Designing a minibinder for a Micromonosporaceae transcriptional regulator

The target, a transcriptional regulator from Micromonosporaceae or possibly one domain of it: MAETLTALHGPTEGTVTLPRHLDWSGQAEYDLDRPARLASMYKVVLTEASTAEDLHTWLDADLLRRLWPTLWLPPQLRQRWEEAFPELAATRSNAA

The starting binder, 87 residues long: SAAIAAAILPEFDELLPSYPNKRAARFFSRFLRRVLLHEAGEIRTGEQLRARARRFLSGIKDEDEFDEAMTLVILFVAQYRRLRRAQ

Computed backbone of the complex, before any changes:
């Protein structure tokens, strides 16, 4: 299902609004041109996604690789993603 | 409800010391311990949650820090709700 990141073709710039099943907090707009907001959106989607389509729709493979070294997630979630996508673990090893 | 929150707390306590935005992490930690541990089961909507956080954290003027603290709140409440449904 998600052994490679190539299926992730979500938005990479501009302002997006997450659907309510992913962001129910009352402020679901994210300006992806702002690094802190981009990181926050990724944390929320990775946490709340319930289907592969949620991931495919909202996350982008290249951005996920670039963010991963600095993206703070609960340890169990991070481990699960790195087991499914070993290349994400490599981004943390090779980061400068 | 307090038992569920107590089960989640250690995971976040382990994460917070290395969180890059130290002010957002401190705001979240205060809100978690003063509000979420006691009230998470009573908050039914995201609007209620955000409004509650606004009142408690009213001294925060930097919207980016408030929003980042709210991201941590969302992550906590999401785990709380998952564990509650598993019971």
């Amino acid at each position: 299902m998600a052994e490679t990141l190539t299926a992730l073709h979500g938005p990479t710039e501009g302002t997006v609004t997450l659907p309510r099943h992913l962001d129910w907090s009352g402020q679901a707009e994210y300006d992806l041109d702002r690094p802190a907001r981009l990181a926050s959106m990724y944390k929320v989607v990775l946490t709340e996604a319930s289907t592969a389509e949620d991931l495919h729709t909202w996350l982008d493979a290249d951005l996920l690789r670039r963010l991963w070294p600095t993206l703070w997630l609960p340890p169990q979630l991070r481990q699960r993603w790195e087991e499914a996508f070993p290349e994400l673990a490599a981004t943390r090893s090779n980061a400068a | 409800s307090a038992a569920i929150a107590a089960a989640i707390l250690p995971e976040f306590d382990e994460l917070l010391p290395s969180y890059p935005n130290k002010r957002a992490a401190r705001f979240f930690s205060r809100f978690l311990r003063r509000v979420l541990l006691h009230e998470a089961g009573e908050i039914r909507t995201g609007e209620q949650l955000r409004a509650r956080a606004r009142r408690f954290l009213s001294g925060i003027k930097d919207e980016d820090e408030f929003d980042e603290a709210m991201t941590l709140v969302i992550l906590f409440v999401a785990q709380y709700r998952r564990l509650r449904r598993a019971q």

The target's site includes a loop bearing W24, S25 and Q27, a helical face with R37, S40, K43, V44, T47 and E48, and a stretch from W72 to P75. All structures and binding effects here come from computational prediction, not from laboratory tests. Each variant alters the incumbent, the best binder so far.

1. Problem: If I introduce L49→E, does predicted binding go down? Solution: Yes, it drops. Binder L49, in helix 3, rests against target W24, and with glutamate the binder cannot be placed reliably. A charged group is probably a poor partner for that aromatic ring.

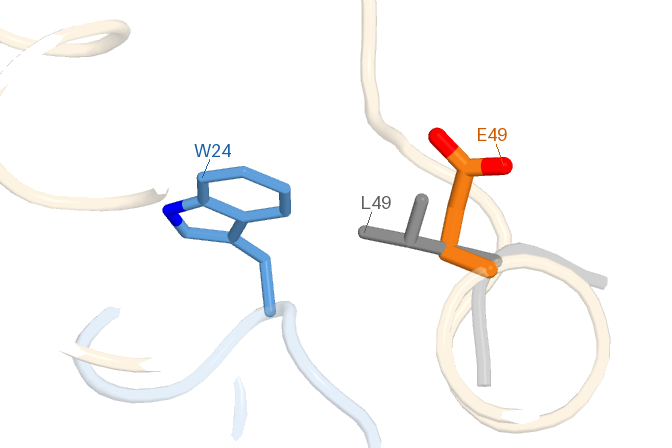
L49→E near target W24, with the old side chain gray, the new one orange and target residues blue. Only one of the repeated predictions is pictured each time, with dashes for its possible hydrogen bonds; some don't hold up in repeat predictions, and the text doesn't count them.

2. Problem: Is predicted binding diminished in the Y19→F + D64→E variant? Solution: No, it is about the same. Binder loop residue 19 keeps touching target W72 but, without its hydroxyl, loses the hydrogen bond to target K43. In helix 4, position 64 loses its salt bridge to target R34. The binder repositions and gains contacts with target E48 and W24, which may compensate. Neither change is kept.

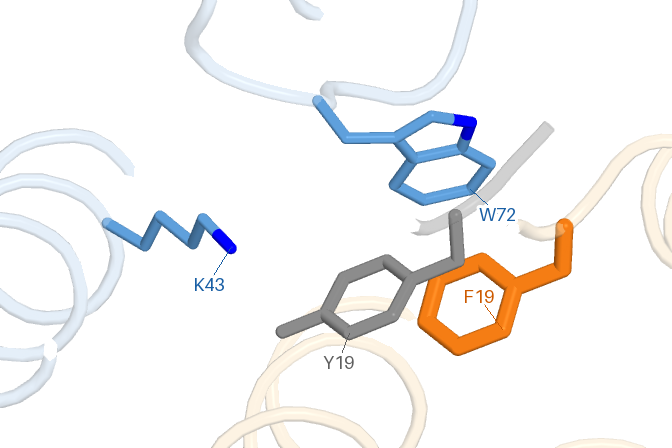
Y19→F with target K43 and W72.

3. Problem: Is A40→F a predicted upgrade over the incumbent? Solution: Yes, it's an upgrade, and it is carried forward. Neither side chain at this helix 2 position holds a contact with the target. Binder R50 newly meets target G26, but any benefit from phenylalanine seems indirect.

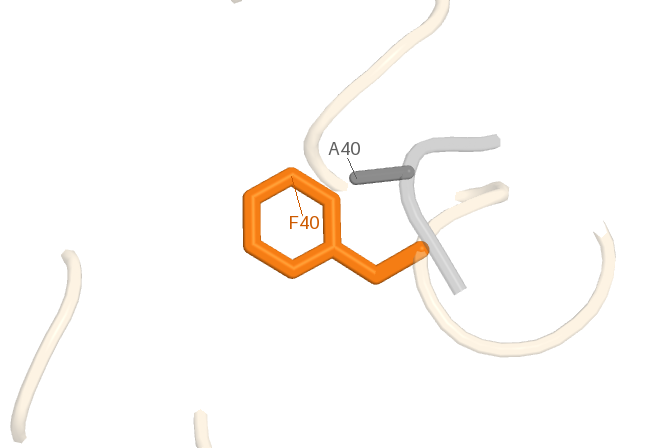
A40→F, with no target residue close enough to draw.

4. Problem: If I introduce A53→G, does modelled binding go down? Solution: Yes, it drops. Neither residue engages the target, and binder E47 replaces R50 against target G26. Glycine's flexibility may weaken helix 3, where this position sits.

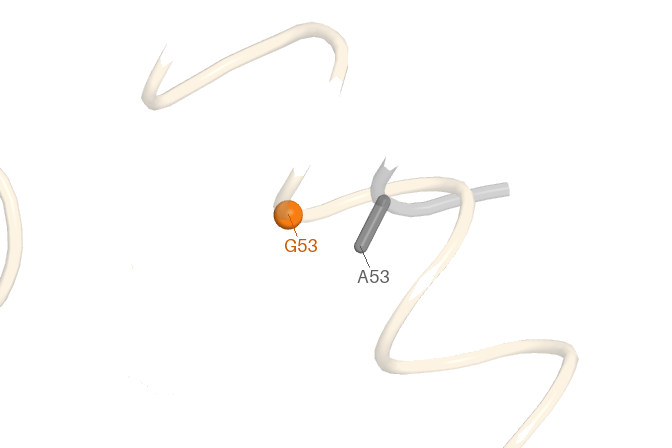
A53→G, with no target residue in range.

5. Problem: Is predicted binding diminished in the E47→Q + R82→W variant? Solution: Yes, diminished. In helix 3, binder E47 gives up a salt bridge to target R20, and glutamine only grazes target W24 and S25. In helix 4, tryptophan lies against target Q76 and R80, removing a positive charge near R80. The lost bridge may outweigh that relief, though the changes are not separated.

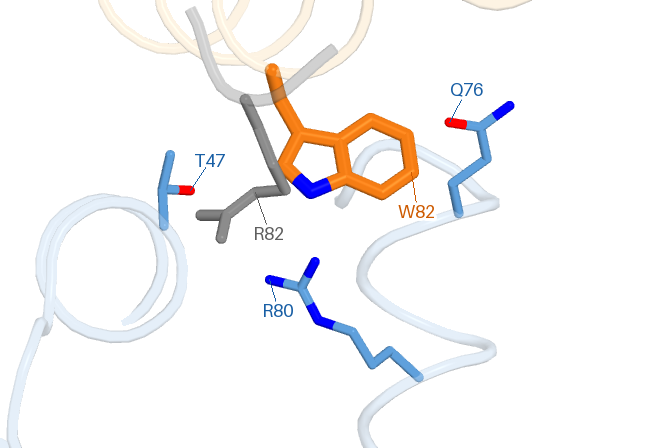
R82→W with target T47, Q76 and R80.

6. Problem: Is R82→K an upgrade for computed binding? Solution: No, it's a sideways move, and arginine stays. Lysine adds a hydrogen bond to the backbone of target T47, but still places a positive charge beside target R80.

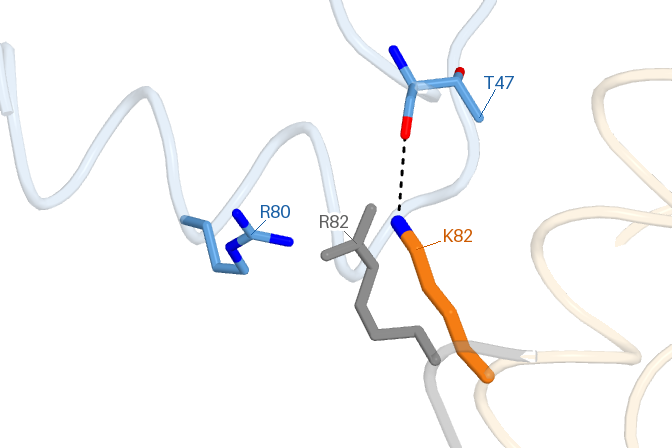
R82→K with target T47 and R80.

7. Problem: If I introduce M70→A, does predicted binding go down? Solution: Yes, it drops. Binder M70, in helix 4, has no lasting target contact, and alanine merely brushes target S25. Helix 3 rearranges its contacts around target W24, and binder E47 loses its bridge to target R20, so the cost may be indirect.

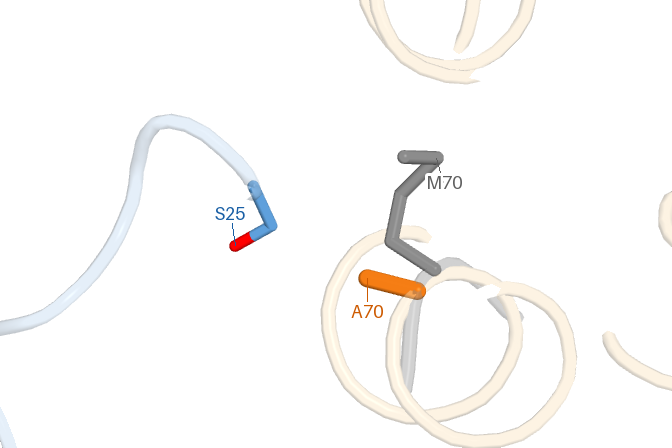
M70→A beside target S25.

8. Problem: Is modelled binding diminished in the G46→E + T71→L variant? Solution: No, it is enhanced, and both changes are kept. Binder position 46, in helix 3, loses its backbone hydrogen bond to target W24. In helix 4, threonine touches target S40 and K43, whereas leucine touches K43 and W72, plausibly a good nonpolar match. The binder also resettles, bringing its P20 to target W72 and its R50 and A53 to target W24. Neither change can claim the gain alone.

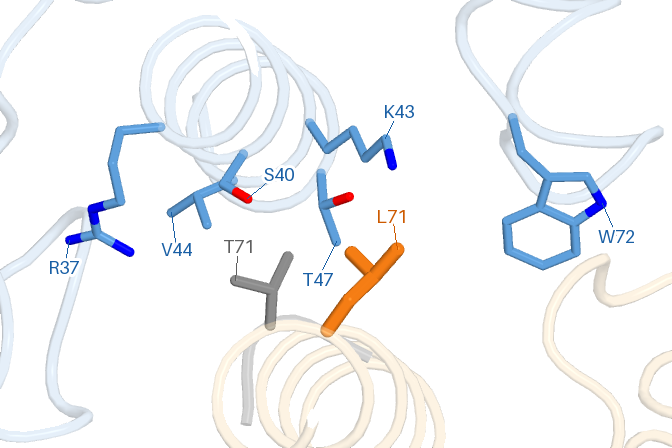
T71→L among target R37, S40, K43, V44, T47 and W72.

9. Problem: Is A2→S a predicted upgrade over the incumbent? Solution: Yes, it's an upgrade, and serine is retained. This position at the start of helix 1 engages the target neither before nor after, so the contacts offer no explanation.

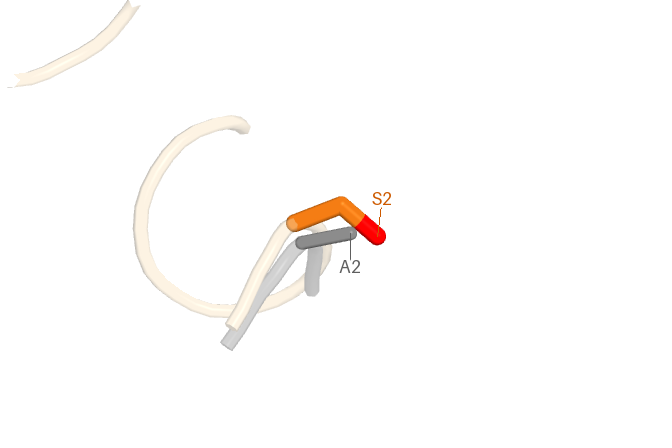
A2→S, with no target residue near enough to show.

10. Problem: If I introduce I74→L, does computed binding go down? Solution: Yes, it drops sharply. In helix 4, both isomers touch target W24, V44, T47 and E48. With leucine, however, the binder moves and its A53 leaves target W24. Isoleucine's branching near the backbone probably fits this surface better.

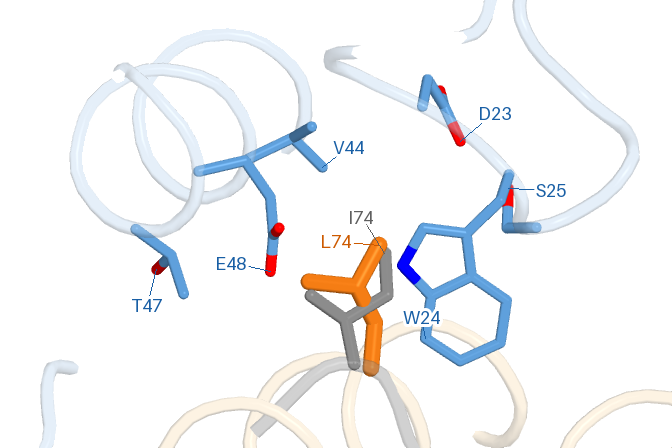
I74→L with target W24, V44, T47 and E48 among its neighbors.

11. Problem: Is predicted binding diminished in the F66→Y variant? Solution: Yes, greatly diminished. This helix 4 ring stays against target Q27, and the added hydroxyl bonds to the backbone of target S25. But the binder's placement changes, parting its A53 from target W24 and its R54 from S25. The new bond may come at the expense of the wider fit.

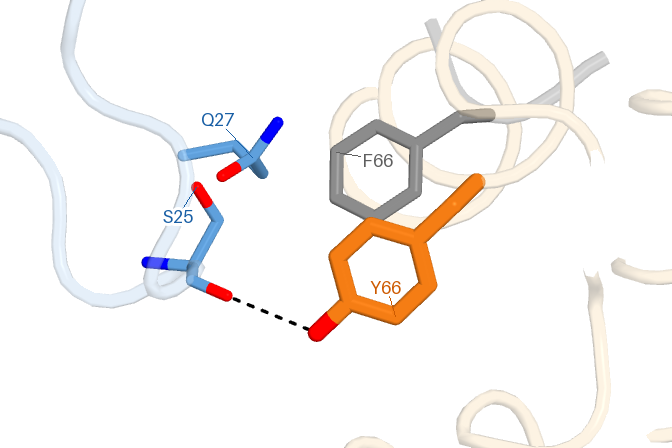
F66→Y with target S25 and Q27.

12. Problem: Is Y19→F + I74→L an upgrade for modelled binding? Solution: No, it's a downgrade. Binder position 19 still touches target W72, while position 74 loses target T47. Binder E68 gains a salt bridge to target K43, but binder R81 loses one to target E48. The decline fits leucine's earlier showing, although this pair cannot assign blame.

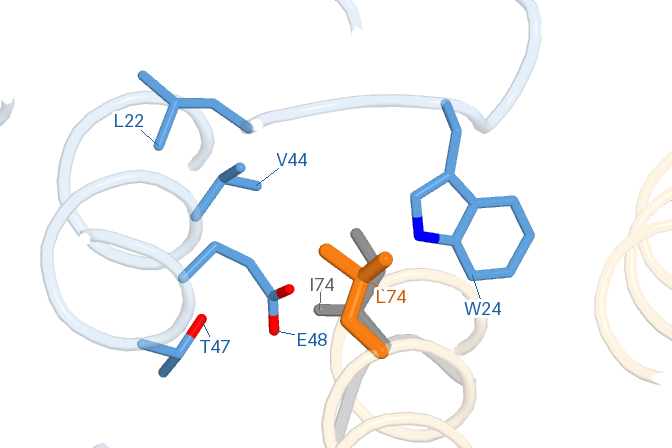
I74→L amid target L22, W24, V44, T47 and E48.

13. Problem: If I introduce M70→A into the present incumbent, does predicted binding go down? Solution: No, it holds steady, and methionine stays. Binder M70 now lies against target S25, which alanine scarcely reaches. Binder R54 loses contacts with target W24 and S25, perhaps offset by a new hydrogen bond from binder S18 to target W72. The same change cost more earlier, so context appears to matter.

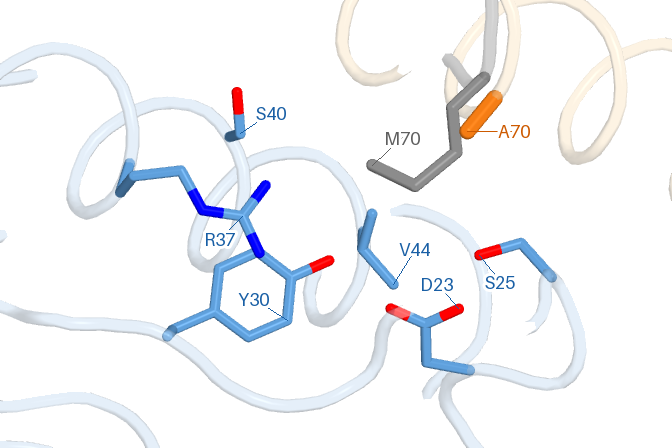
M70→A with nearby target residues including S25, S40 and V44.

14. Problem: Is computed binding diminished in the F66→M + L71→K variant? Solution: Yes, severely. Methionine preserves the binder's contact with target Q27. Lysine leaves target K43 and W72 for Y30, S40 and V44, hydrogen bonding to Y30 as the binder shifts. A positive charge may be unwelcome beside target K43, but losing the ring at binder position 66 could also contribute.

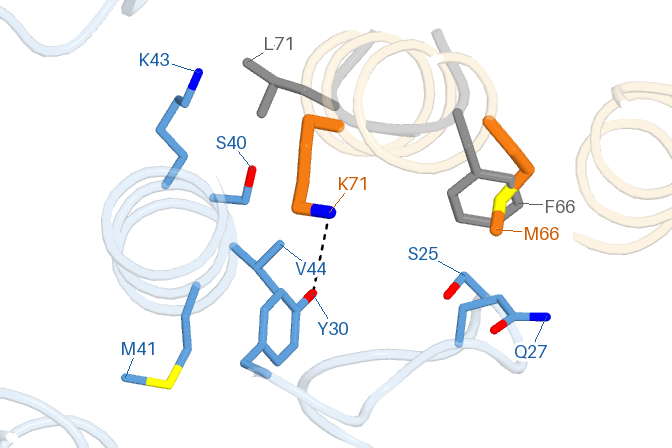
L71→K + F66→M with target residues including Q27, Y30, S40, K43 and V44.

15. Problem: Is Y19→F alone a predicted upgrade? Solution: No, it's a downgrade. Either ring touches target W72, but binder S18 loses its backbone hydrogen bond to W72 and binder L15 leaves target P74. Tyrosine's hydroxyl has no target partner in this incumbent, so any benefit is probably indirect and, given the neutral result in variant 2, dependent on context.

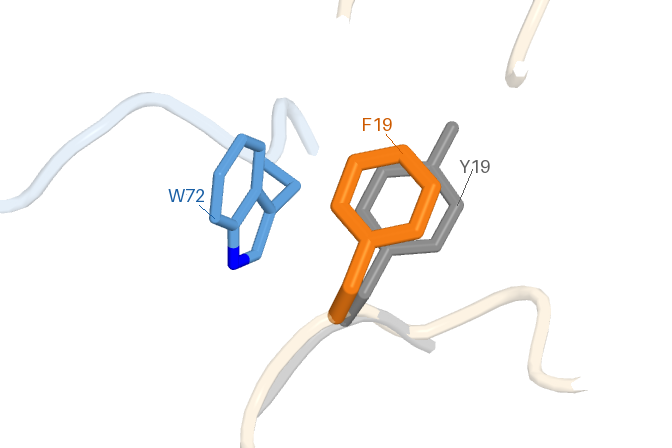
Y19→F against target W72.

16. Problem: If I introduce L71→F, does modelled binding go down? Solution: No, it goes up, and phenylalanine joins the incumbent. Like leucine, it touches target K43 and W72, and its broad ring may cover the lysine's hydrocarbon stem and the tryptophan better. Binder S18 also adds a hydrogen bond to target W72, while binder M70 moves from target S25 to V44.

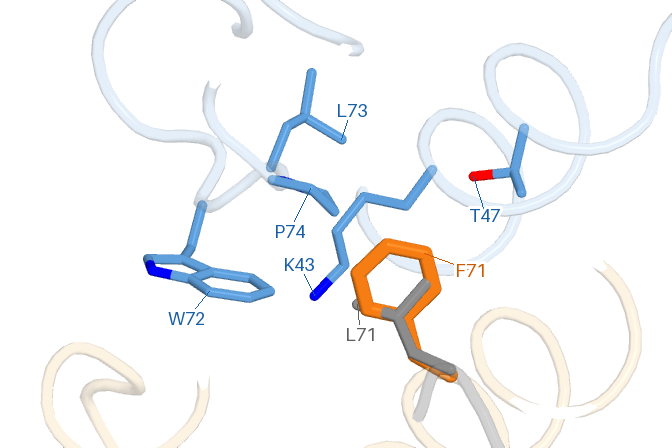
L71→F with target K43, T47, W72, L73 and P74.

17. Problem: Is predicted binding diminished in the D67→L + F71→W variant? Solution: Yes, diminished. In helix 4, binder D67 trades its salt bridge with target R37 for nonpolar contact with R37 and S40, although binder E63 and D64 now pair with R37. Tryptophan reaches further across the target and hydrogen bonds to T47 and the K43 backbone, but binder L75 loses target W72. Either the missing charge or the extra bulk could be responsible.

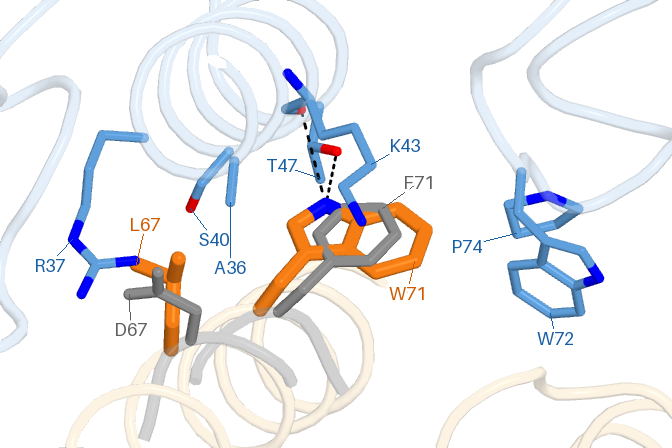
F71→W + D67→L with target residues including R37, S40, K43, T47 and W72.

18. Problem: Is A78→L an upgrade for computed binding? Solution: No, it's a large downgrade. In helix 4, alanine lightly touches target T47 and E48, and leucine only skims T47. Binder S18 loses its hydrogen bonding to target W72, and binder L15 loses target P74. The larger side chain may disturb how the binder seats.

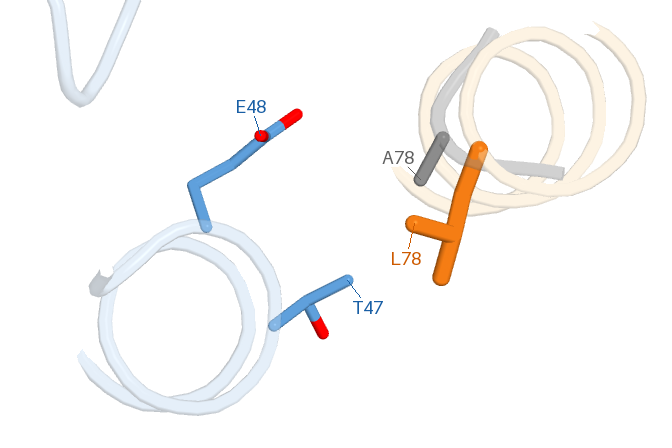
A78→L beside target T47 and E48.

The best design is variant 16, which carries A2→S + A40→F + G46→E + T71→F. It is predicted to bind far better than the start, with a confidently modelled interface.

Its sequence: SSAIAAAILPEFDELLPSYPNKRAARFFSRFLRRVLLHEFGEIRTEEQLRARARRFLSGIKDEDEFDEAMFLVILFVAQYRRLRRAQ

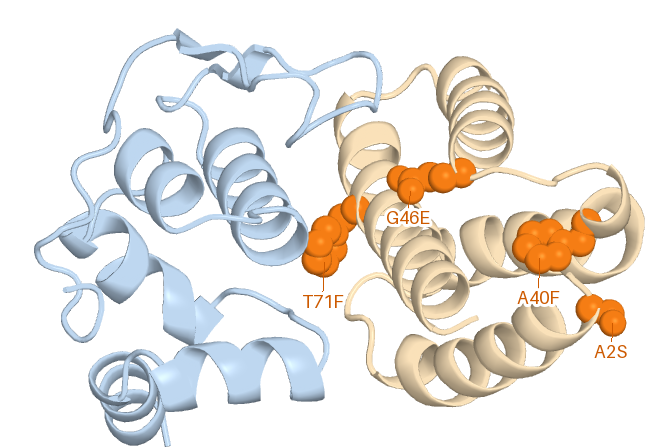
The final complex, with the target pale blue, the binder pale orange and side chains that differ from the start as orange spheres.

The predictions favor a binder that covers both target tryptophans. Binder R50, A53, R54, V73, I74 and V77 surround target W24, while binder L15, S18, Y19, P20, F71 and L75 engage target W72. The preferred binder side chains are phenylalanine at 71 against target K43 and W72, isoleucine at 74, phenylalanine at 66, tyrosine at 19 and a small alanine at 78. Binder E63, D67 and R81 supply opposite charges to target R34, R37 and E48, respectively, though their individual worth is untested.

The predictions argue against glutamate at binder position 49, glycine at 53, tyrosine at 66 and leucine at 74 or 78. Lysine and tryptophan at 71 also fare poorly, but only in paired changes. Here, preserving the fit around the target's W24 and W72 appears more valuable than adding a hydrogen bond.